# Design review: a nanobody against a CSD domain-containing protein

The target was a CSD domain-containing protein from the FCB group.

Target sequence: MTDEATTHATGTVEWFDAERGVGLISSDDGAAPCAVHAGTLRACGVASLAAGDRVRFQVRTEGGKRTATDLALLPAVQRWENEGGAVNPSA

Starting nanobody (VHH), numbered sequentially along the chain like the target: DVQLQESGGGLVQAGGSLRLSCAASGSFTFDLYSGWWRQAPGKEREFVARIFKGGSTKLADSVKGRFTISIDSAENTLALQMNRLKPEDTAVYYCFALYDDVYWGQGTQVTVSS

Folding the sequences together gives this model.
Amino acid sequence: MTDEATTHATGTVEWFDAERGVGLISSDDGAAPCAVHAGTLRACGVASLAAGDRVRFQVRTEGGKRTATDLALLPAVQRWENEGGAVNPSA
Amino acid sequence: DVQLQESGGGLVQAGGSLRLSCAASGSFTFDLYSGWWRQAPGKEREFVARIFKGGSTKLADSVKGRFTISIDSAENTLALQMNRLKPEDTAVYYCFALYDDVYWGQGTQVTVSS
């Protein structure tokens, strides 16, 4: 099982270097940042990451190193805005 | 296998200087992304400074003009020069580097007395 040290987390991509295939995710809970690797993105069907992307992931800790696994992009929460950009203040 | 080891922490009077160093074993390099974070008791971890491939640096506003980050290629170390230290700089300082994975130092205590 890959999950004996695994926790579920949400966070924000600080940075991703597609050439090296590695990046950094800040966890919302204030824990130390996690590495994320291009192989994980491919395994999870995530095409790319950019700074500022919101993500859900599991934290795998091996030998003191924290890495993100089982990663998915989170959409922004929008409760009143349409994708067309229109805002209707009348309720 | 890779270990980051910090040195240079300690007790210093306000207005003084310290130089932190972070060394790595083997053929590790600091050139992709490396930097320093700090954490005071009861506070969130705070970004201090980073250096990114190509030599680009960024410092937190609270330390800009006082701290300088650099890589010493000959010594293969990451350094943080801390000048004009203030009591609010008191924290555990962690070096961080991304090479082929994430590496953290164990932290070194910096205490600035008034």

All structures and effects on binding described here were computational predictions, and none was measured.

## The three CDR loops

The first design combined K to W at position 53, in the binder's CDR2, with Y to Q at position 99, in CDR3. Neither old residue had assignable contacts, because the starting nanobody could not be placed reliably on the target. In the parent sequence, meaning the best design so far, the pair shifted predicted binding unfavorably. The variant's placement was also uncertain, so contacts did not explain the loss, and neither substitution could be blamed alone.

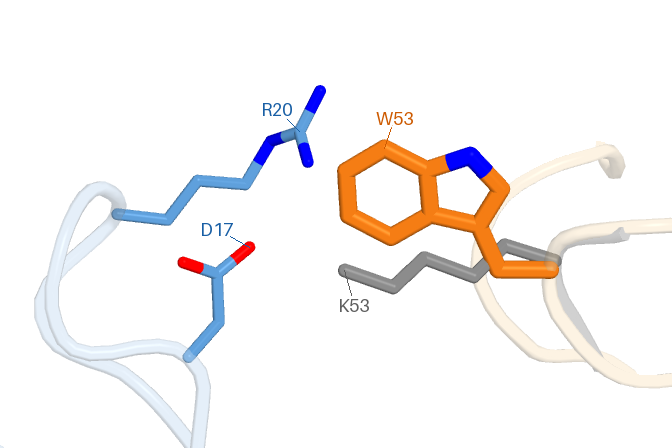
K to W at binder position 53 near target D17 and R20, with the old binder laid onto the new pose (old side chain gray, new one orange, target residues blue). The close-ups each come from a single predicted structure, whose polar contacts are dashed; only those that persist from model to model count as bonds in the text.

The next design made Y to S at position 99, trading an aromatic ring with no known partner for a small polar side chain. After the substitution, predicted affinity was about the same. No dependable pose emerged, and the parent sequence stayed.

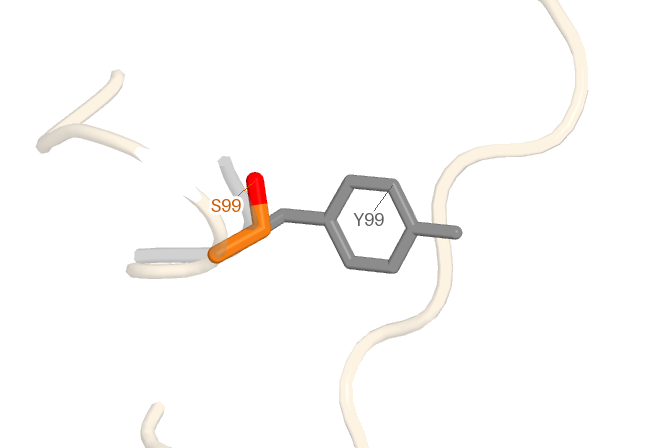
Y to S at binder position 99, with the old binder laid onto the new pose and no target residue close enough to draw.

F to A at position 96 removed a ring at the start of CDR3, whose contacts were likewise unknown. Engagement with the target was expected to be roughly preserved. The binder still had no settled position, and the phenylalanine seemed to contribute little in this background.

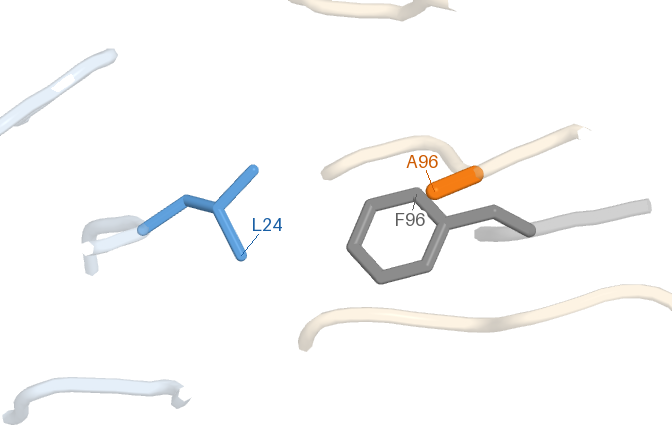
F to A at binder position 96, beside target L24.

L to R at position 32, in CDR1, came together with F to P at position 96, replacing two hydrophobic residues without established partners. This variant's predicted affinity sank below that of the parent sequence. There was no trustworthy pose to interpret. Proline may have distorted the strand leading into CDR3, or the added charge may have been unwelcome.

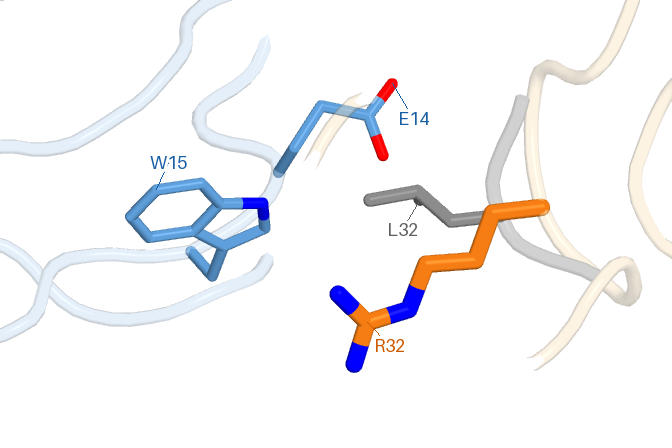
L to R at binder position 32 near target E14 and W15, with the old binder laid onto the new pose.

## CDR1 and the ends of CDR3

V to L at position 102 lengthened a hydrophobic CDR3 side chain that had no defined contacts. The substitution was predicted to leave the nanobody binding about as tightly as before. Its placement remained unresolved, and the leucine was not kept.

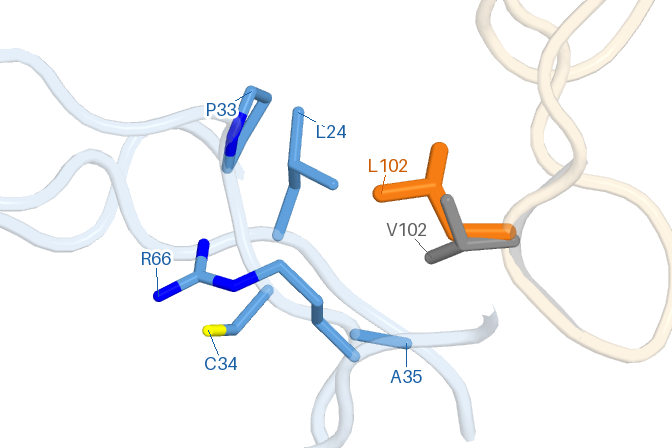
V to L at binder position 102, with target L24, P33, C34, A35 and R66.

D to H at position 31 removed a negative charge from CDR1, again at a residue with no identified partner. Placed in the parent sequence, it left predicted binding about where it was. Without a reliable pose, the result said little about what this position preferred.

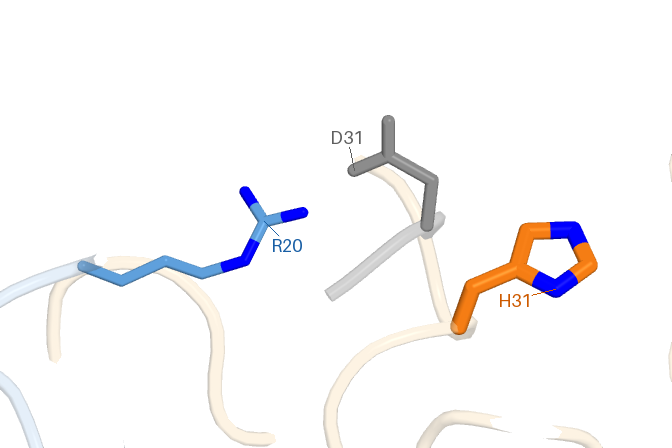
D to H at binder position 31, near target R20.

L to F at position 32 put an aromatic ring in place of a leucine whose contacts were still undetermined. Computed affinity afterward was essentially unchanged. The extra hydrophobic surface did not settle the binder on a site, and the starting nanobody remained the parent sequence.

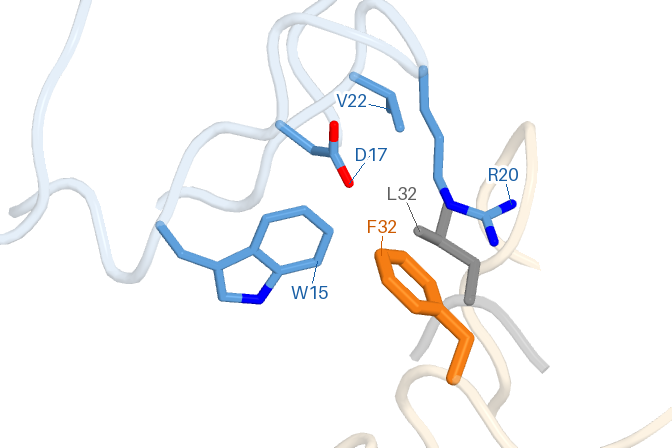
L to F at binder position 32, with target W15, D17, R20 and V22.

The next design paired Y to M at position 33 with F to Y at position 96. Neither original ring had a known place on the target. With these substitutions, the binder's engagement was predicted to be enhanced, and the design became the parent sequence.

A credible pose now appeared. Binder M33 lay against target E14, W15 and L24, while binder Y96 also rested on target L24. Flexible methionine may have fitted this exposed strand surface better than tyrosine, and the new hydroxyl at position 96 offered a polar group without giving up the ring. This comparison could not divide the credit between them.

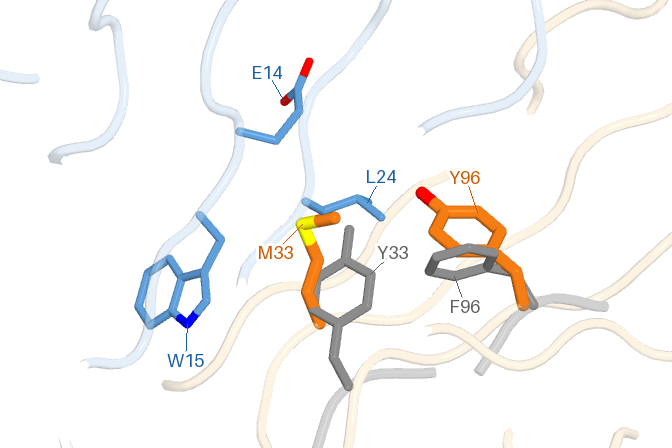
Y to M at binder position 33 and F to Y at position 96, with target E14, W15 and L24.

## Around target R20 and W15

Y to S at position 99 was then combined with V to P at position 102. In the new parent sequence, binder Y99 leaned on target R20, and binder V102 touched target L24 and A35. The variant's predicted affinity fell far below the parent's, and its pose became unreliable. Proline removes a backbone hydrogen-bond donor and could have reshaped CDR3. However, the serine had been neutral only in a binder with no settled pose, so losing the tyrosine could also have mattered here.

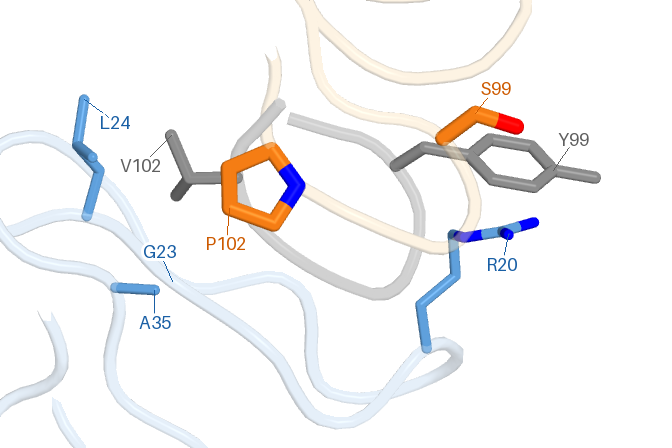
V to P at binder position 102 and Y to S at position 99, with target R20, G23, L24 and A35.

D to T at position 31 and Y to G at position 99 both altered partners of target R20. The aspartate had formed a salt bridge with it, and the tyrosine had packed against it. Together, the substitutions were predicted to leave the nanobody binding much less tightly. It could no longer be placed with confidence. Taking both a countercharge and a ring away from the arginine was a plausible cause, although glycine might also have loosened CDR3.

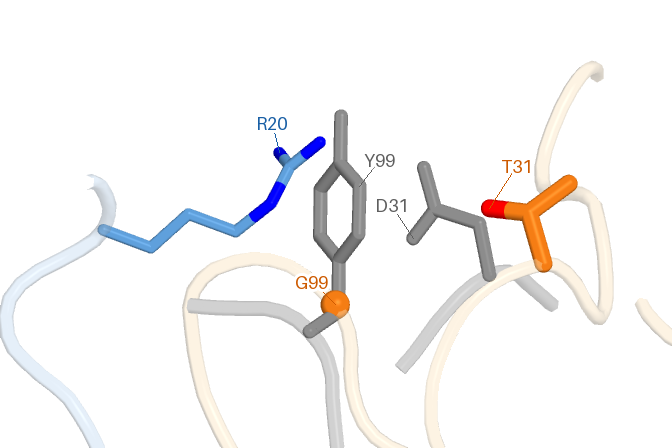
Y to G at binder position 99 and D to T at position 31, around target R20.

M to K at position 33 put a positive charge on the side chain that had touched target E14, W15 and L24. In the parent sequence, this produced a large favorable shift in predicted binding, and binder K33 was carried forward with Y96.

The lysine lay along target W15 and D17 and formed a salt bridge with D17. It probably suited this spot because its hydrocarbon stem could cover the tryptophan, as methionine had, while its amino group reached the acid. The pose also moved. In the binder's framework, W37 gained contact with target E14 and S26, and E44 with target G30. Salt bridges from binder D31 to target R20 and from binder R50 to target E14 were lost, as was the contact of binder L32 with target D17. The gain may therefore have reflected the whole rearrangement.

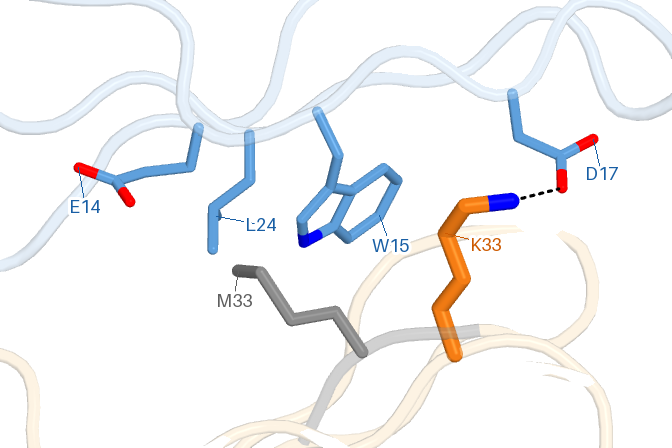
M to K at binder position 33, with target E14, W15, D17 and L24.

## Loop contacts with target K65, W15 and R20

D to Y at position 101 was tested with Y to N at position 103. Binder D101 had only grazed target V22, A35, H37 and K65, and binder Y103 had just reached target K65. After the two substitutions, predicted affinity was much lower, and no dependable pose remained. Such light contacts did not readily explain the size of the loss. The old residues may have supported the shape of CDR3, or the aspartate may have been attracted to the target's lysine.

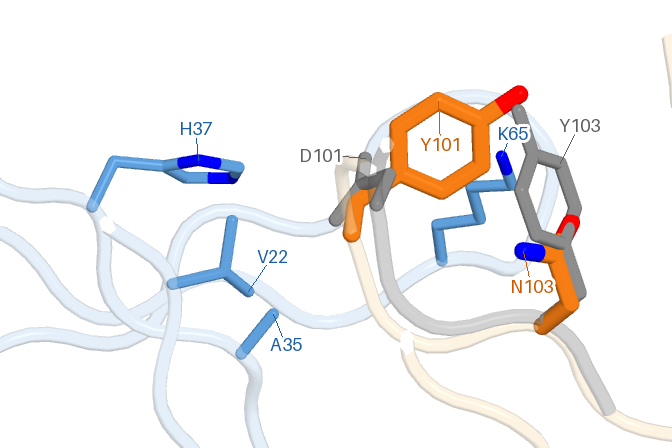
D to Y at binder position 101 and Y to N at position 103 near target V22, A35, H37 and K65, with the variant laid onto the earlier design's pose.

F to R at position 52 replaced a CDR2 ring that had rested against target W15. With the arginine, engagement was expected to be severely impaired. Binder R52 still touched target W15, and binder R50 regained its salt bridge with target E14. Meanwhile, binder V102 moved from target W15 to L24 and A35, and binder L98 lost contact with target R20. A flexible, charged side chain was probably a poorer partner for the tryptophan here than a phenyl ring, and the added contacts did not compensate.

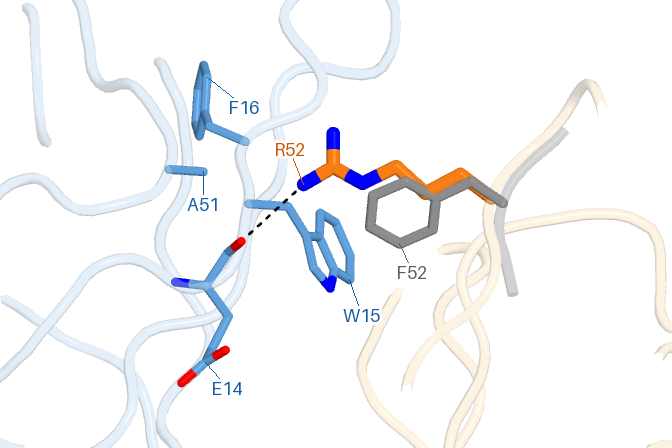
F to R at binder position 52, with target E14, W15, F16 and A51.

L to V at position 32 shortened a side chain that had packed against target R20. The binder was predicted to hold the target far less tightly. The valine still reached that arginine, but binder W104, in the framework, lost contact with target L24. The local contacts did not explain so large an effect. Valine branches close to the backbone and may have altered how CDR1 presented the neighboring K33. The earlier tolerance of phenylalanine came before there was a defined pose and offered little guidance here.

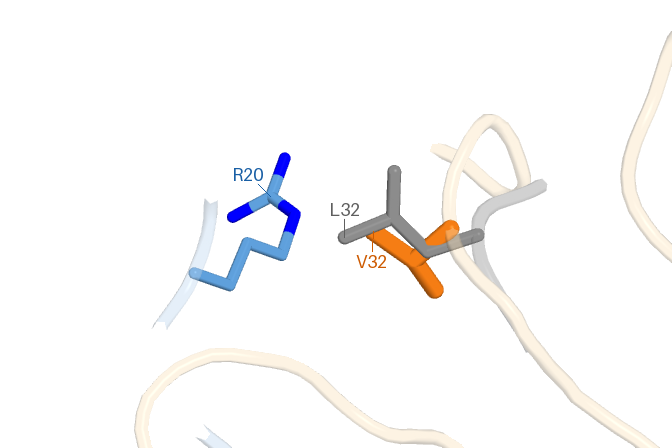
L to V at binder position 32, beside target R20.

## CDR3 against target W15 and L24

Y to F at position 96 removed only a hydroxyl group, restoring the starting residue. Binder Y96 had been hydrogen-bonded to target W15 and packed against both W15 and L24. The variant's computed affinity dropped far below that of the parent sequence, and its placement became uncertain. This isolated the value of the tyrosine in a binder carrying K33. Its hydrogen bond probably fixed an orientation that the ring alone could not, which also fitted the earlier finding that phenylalanine and alanine fared alike.

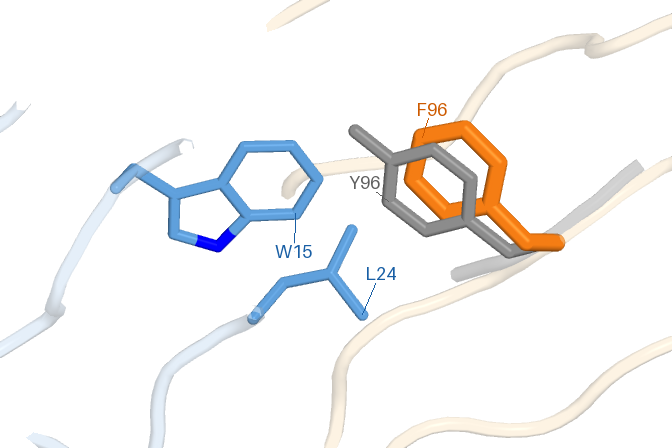
Y to F at binder position 96, with target W15 and L24.

Y to S at position 96 was paired with Y to E at position 103. The first tyrosine had engaged target W15 and L24, while the second had only brushed target K65. In the parent sequence, the pair shifted predicted binding sharply for the worse and left no reliable pose. Serine kept a hydroxyl but was probably too short to put it in the same place or to cover the target's leucine. Any attraction between the glutamate and target K65 did not rescue the design, and its separate effect was unknown.

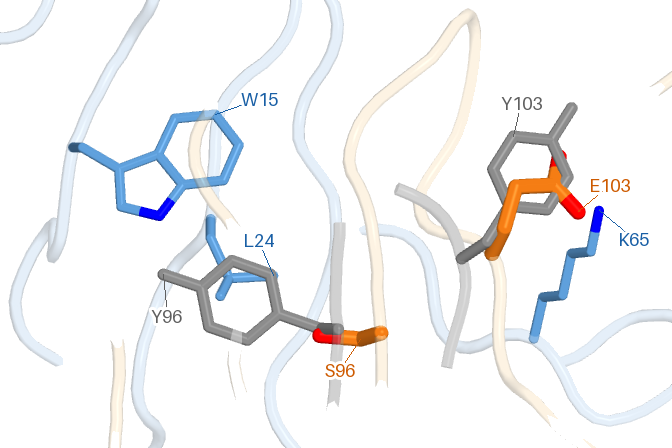
Y to S at binder position 96 and Y to E at position 103, with target W15, L24 and K65.

Another design joined Y to F at position 96 with D to I at position 100. Binder Y96 had supplied the hydrogen bond to target W15, and binder D100 had made glancing contact with target V22. After both substitutions, modelled affinity was far lower, and the pose was again unresolved. The phenylalanine had already caused a large predicted loss alone, so the result showed only that the hydrophobic isoleucine did not make up for it.

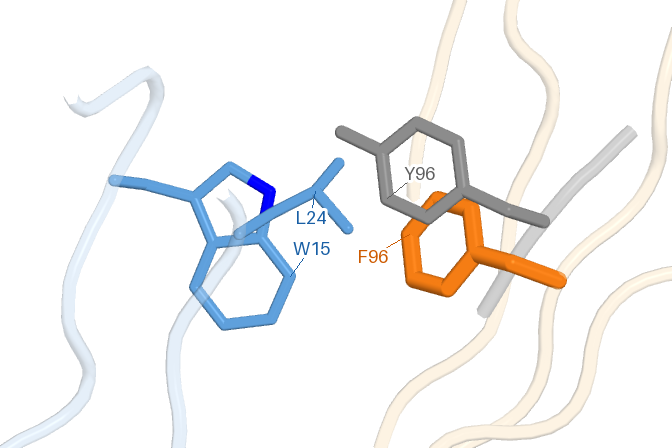
Y to F at binder position 96 in the paired design, beside target W15 and L24.

## The whole interface

The best design overall differed from the start by Y to K at position 33 and F to Y at position 96. Its predicted binding was far better than the starting nanobody's, and its interface was modelled with moderate confidence.

Final sequence: DVQLQESGGGLVQAGGSLRLSCAASGSFTFDLKSGWWRQAPGKEREFVARIFKGGSTKLADSVKGRFTISIDSAENTLALQMNRLKPEDTAVYYCYALYDDVYWGQGTQVTVSS

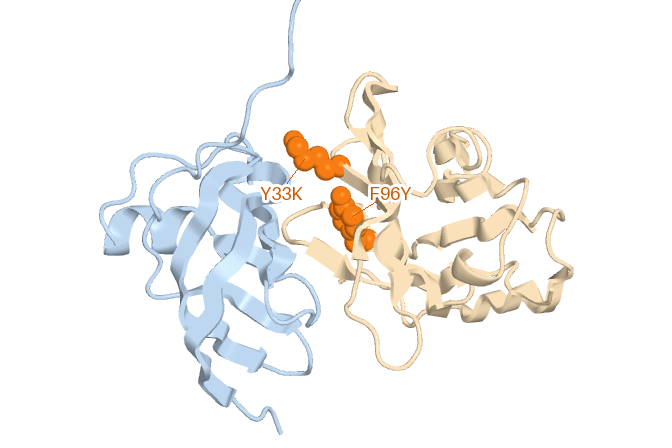
The whole final complex, with the target pale blue, the binder pale orange and the side chains that differ from the start as orange spheres.

The predictions favored a binder that surrounded target W15 and combined packing with well-placed polar groups. The clearest preferences were lysine at binder position 33, bridging to target D17, and tyrosine at position 96, hydrogen-bonding to target W15 while covering L24. They also favored keeping the aromatic F52 against target W15 and the full-length leucine at position 32 against target R20.

Other binder residues completed the modelled interface, although their preferences were not isolated in this pose. In CDR3, L98 touched target W15, D17, R20 and V22, and V102 touched target W15. In the framework, W37 met target E14, S26 and P33, and W104 met target L24 and P33. Binder E44 and R45 lay along the target loop from G30 to P33, with a backbone hydrogen bond between R45 and target G30.

The predictions argued against removing the hydroxyl at position 96, putting arginine at position 52 or shortening position 32 to valine. Less specifically, they disfavored the paired substitutions that brought proline or glycine into CDR3 or replaced binder D101 and Y103, even though those two residues made little direct contact with the target.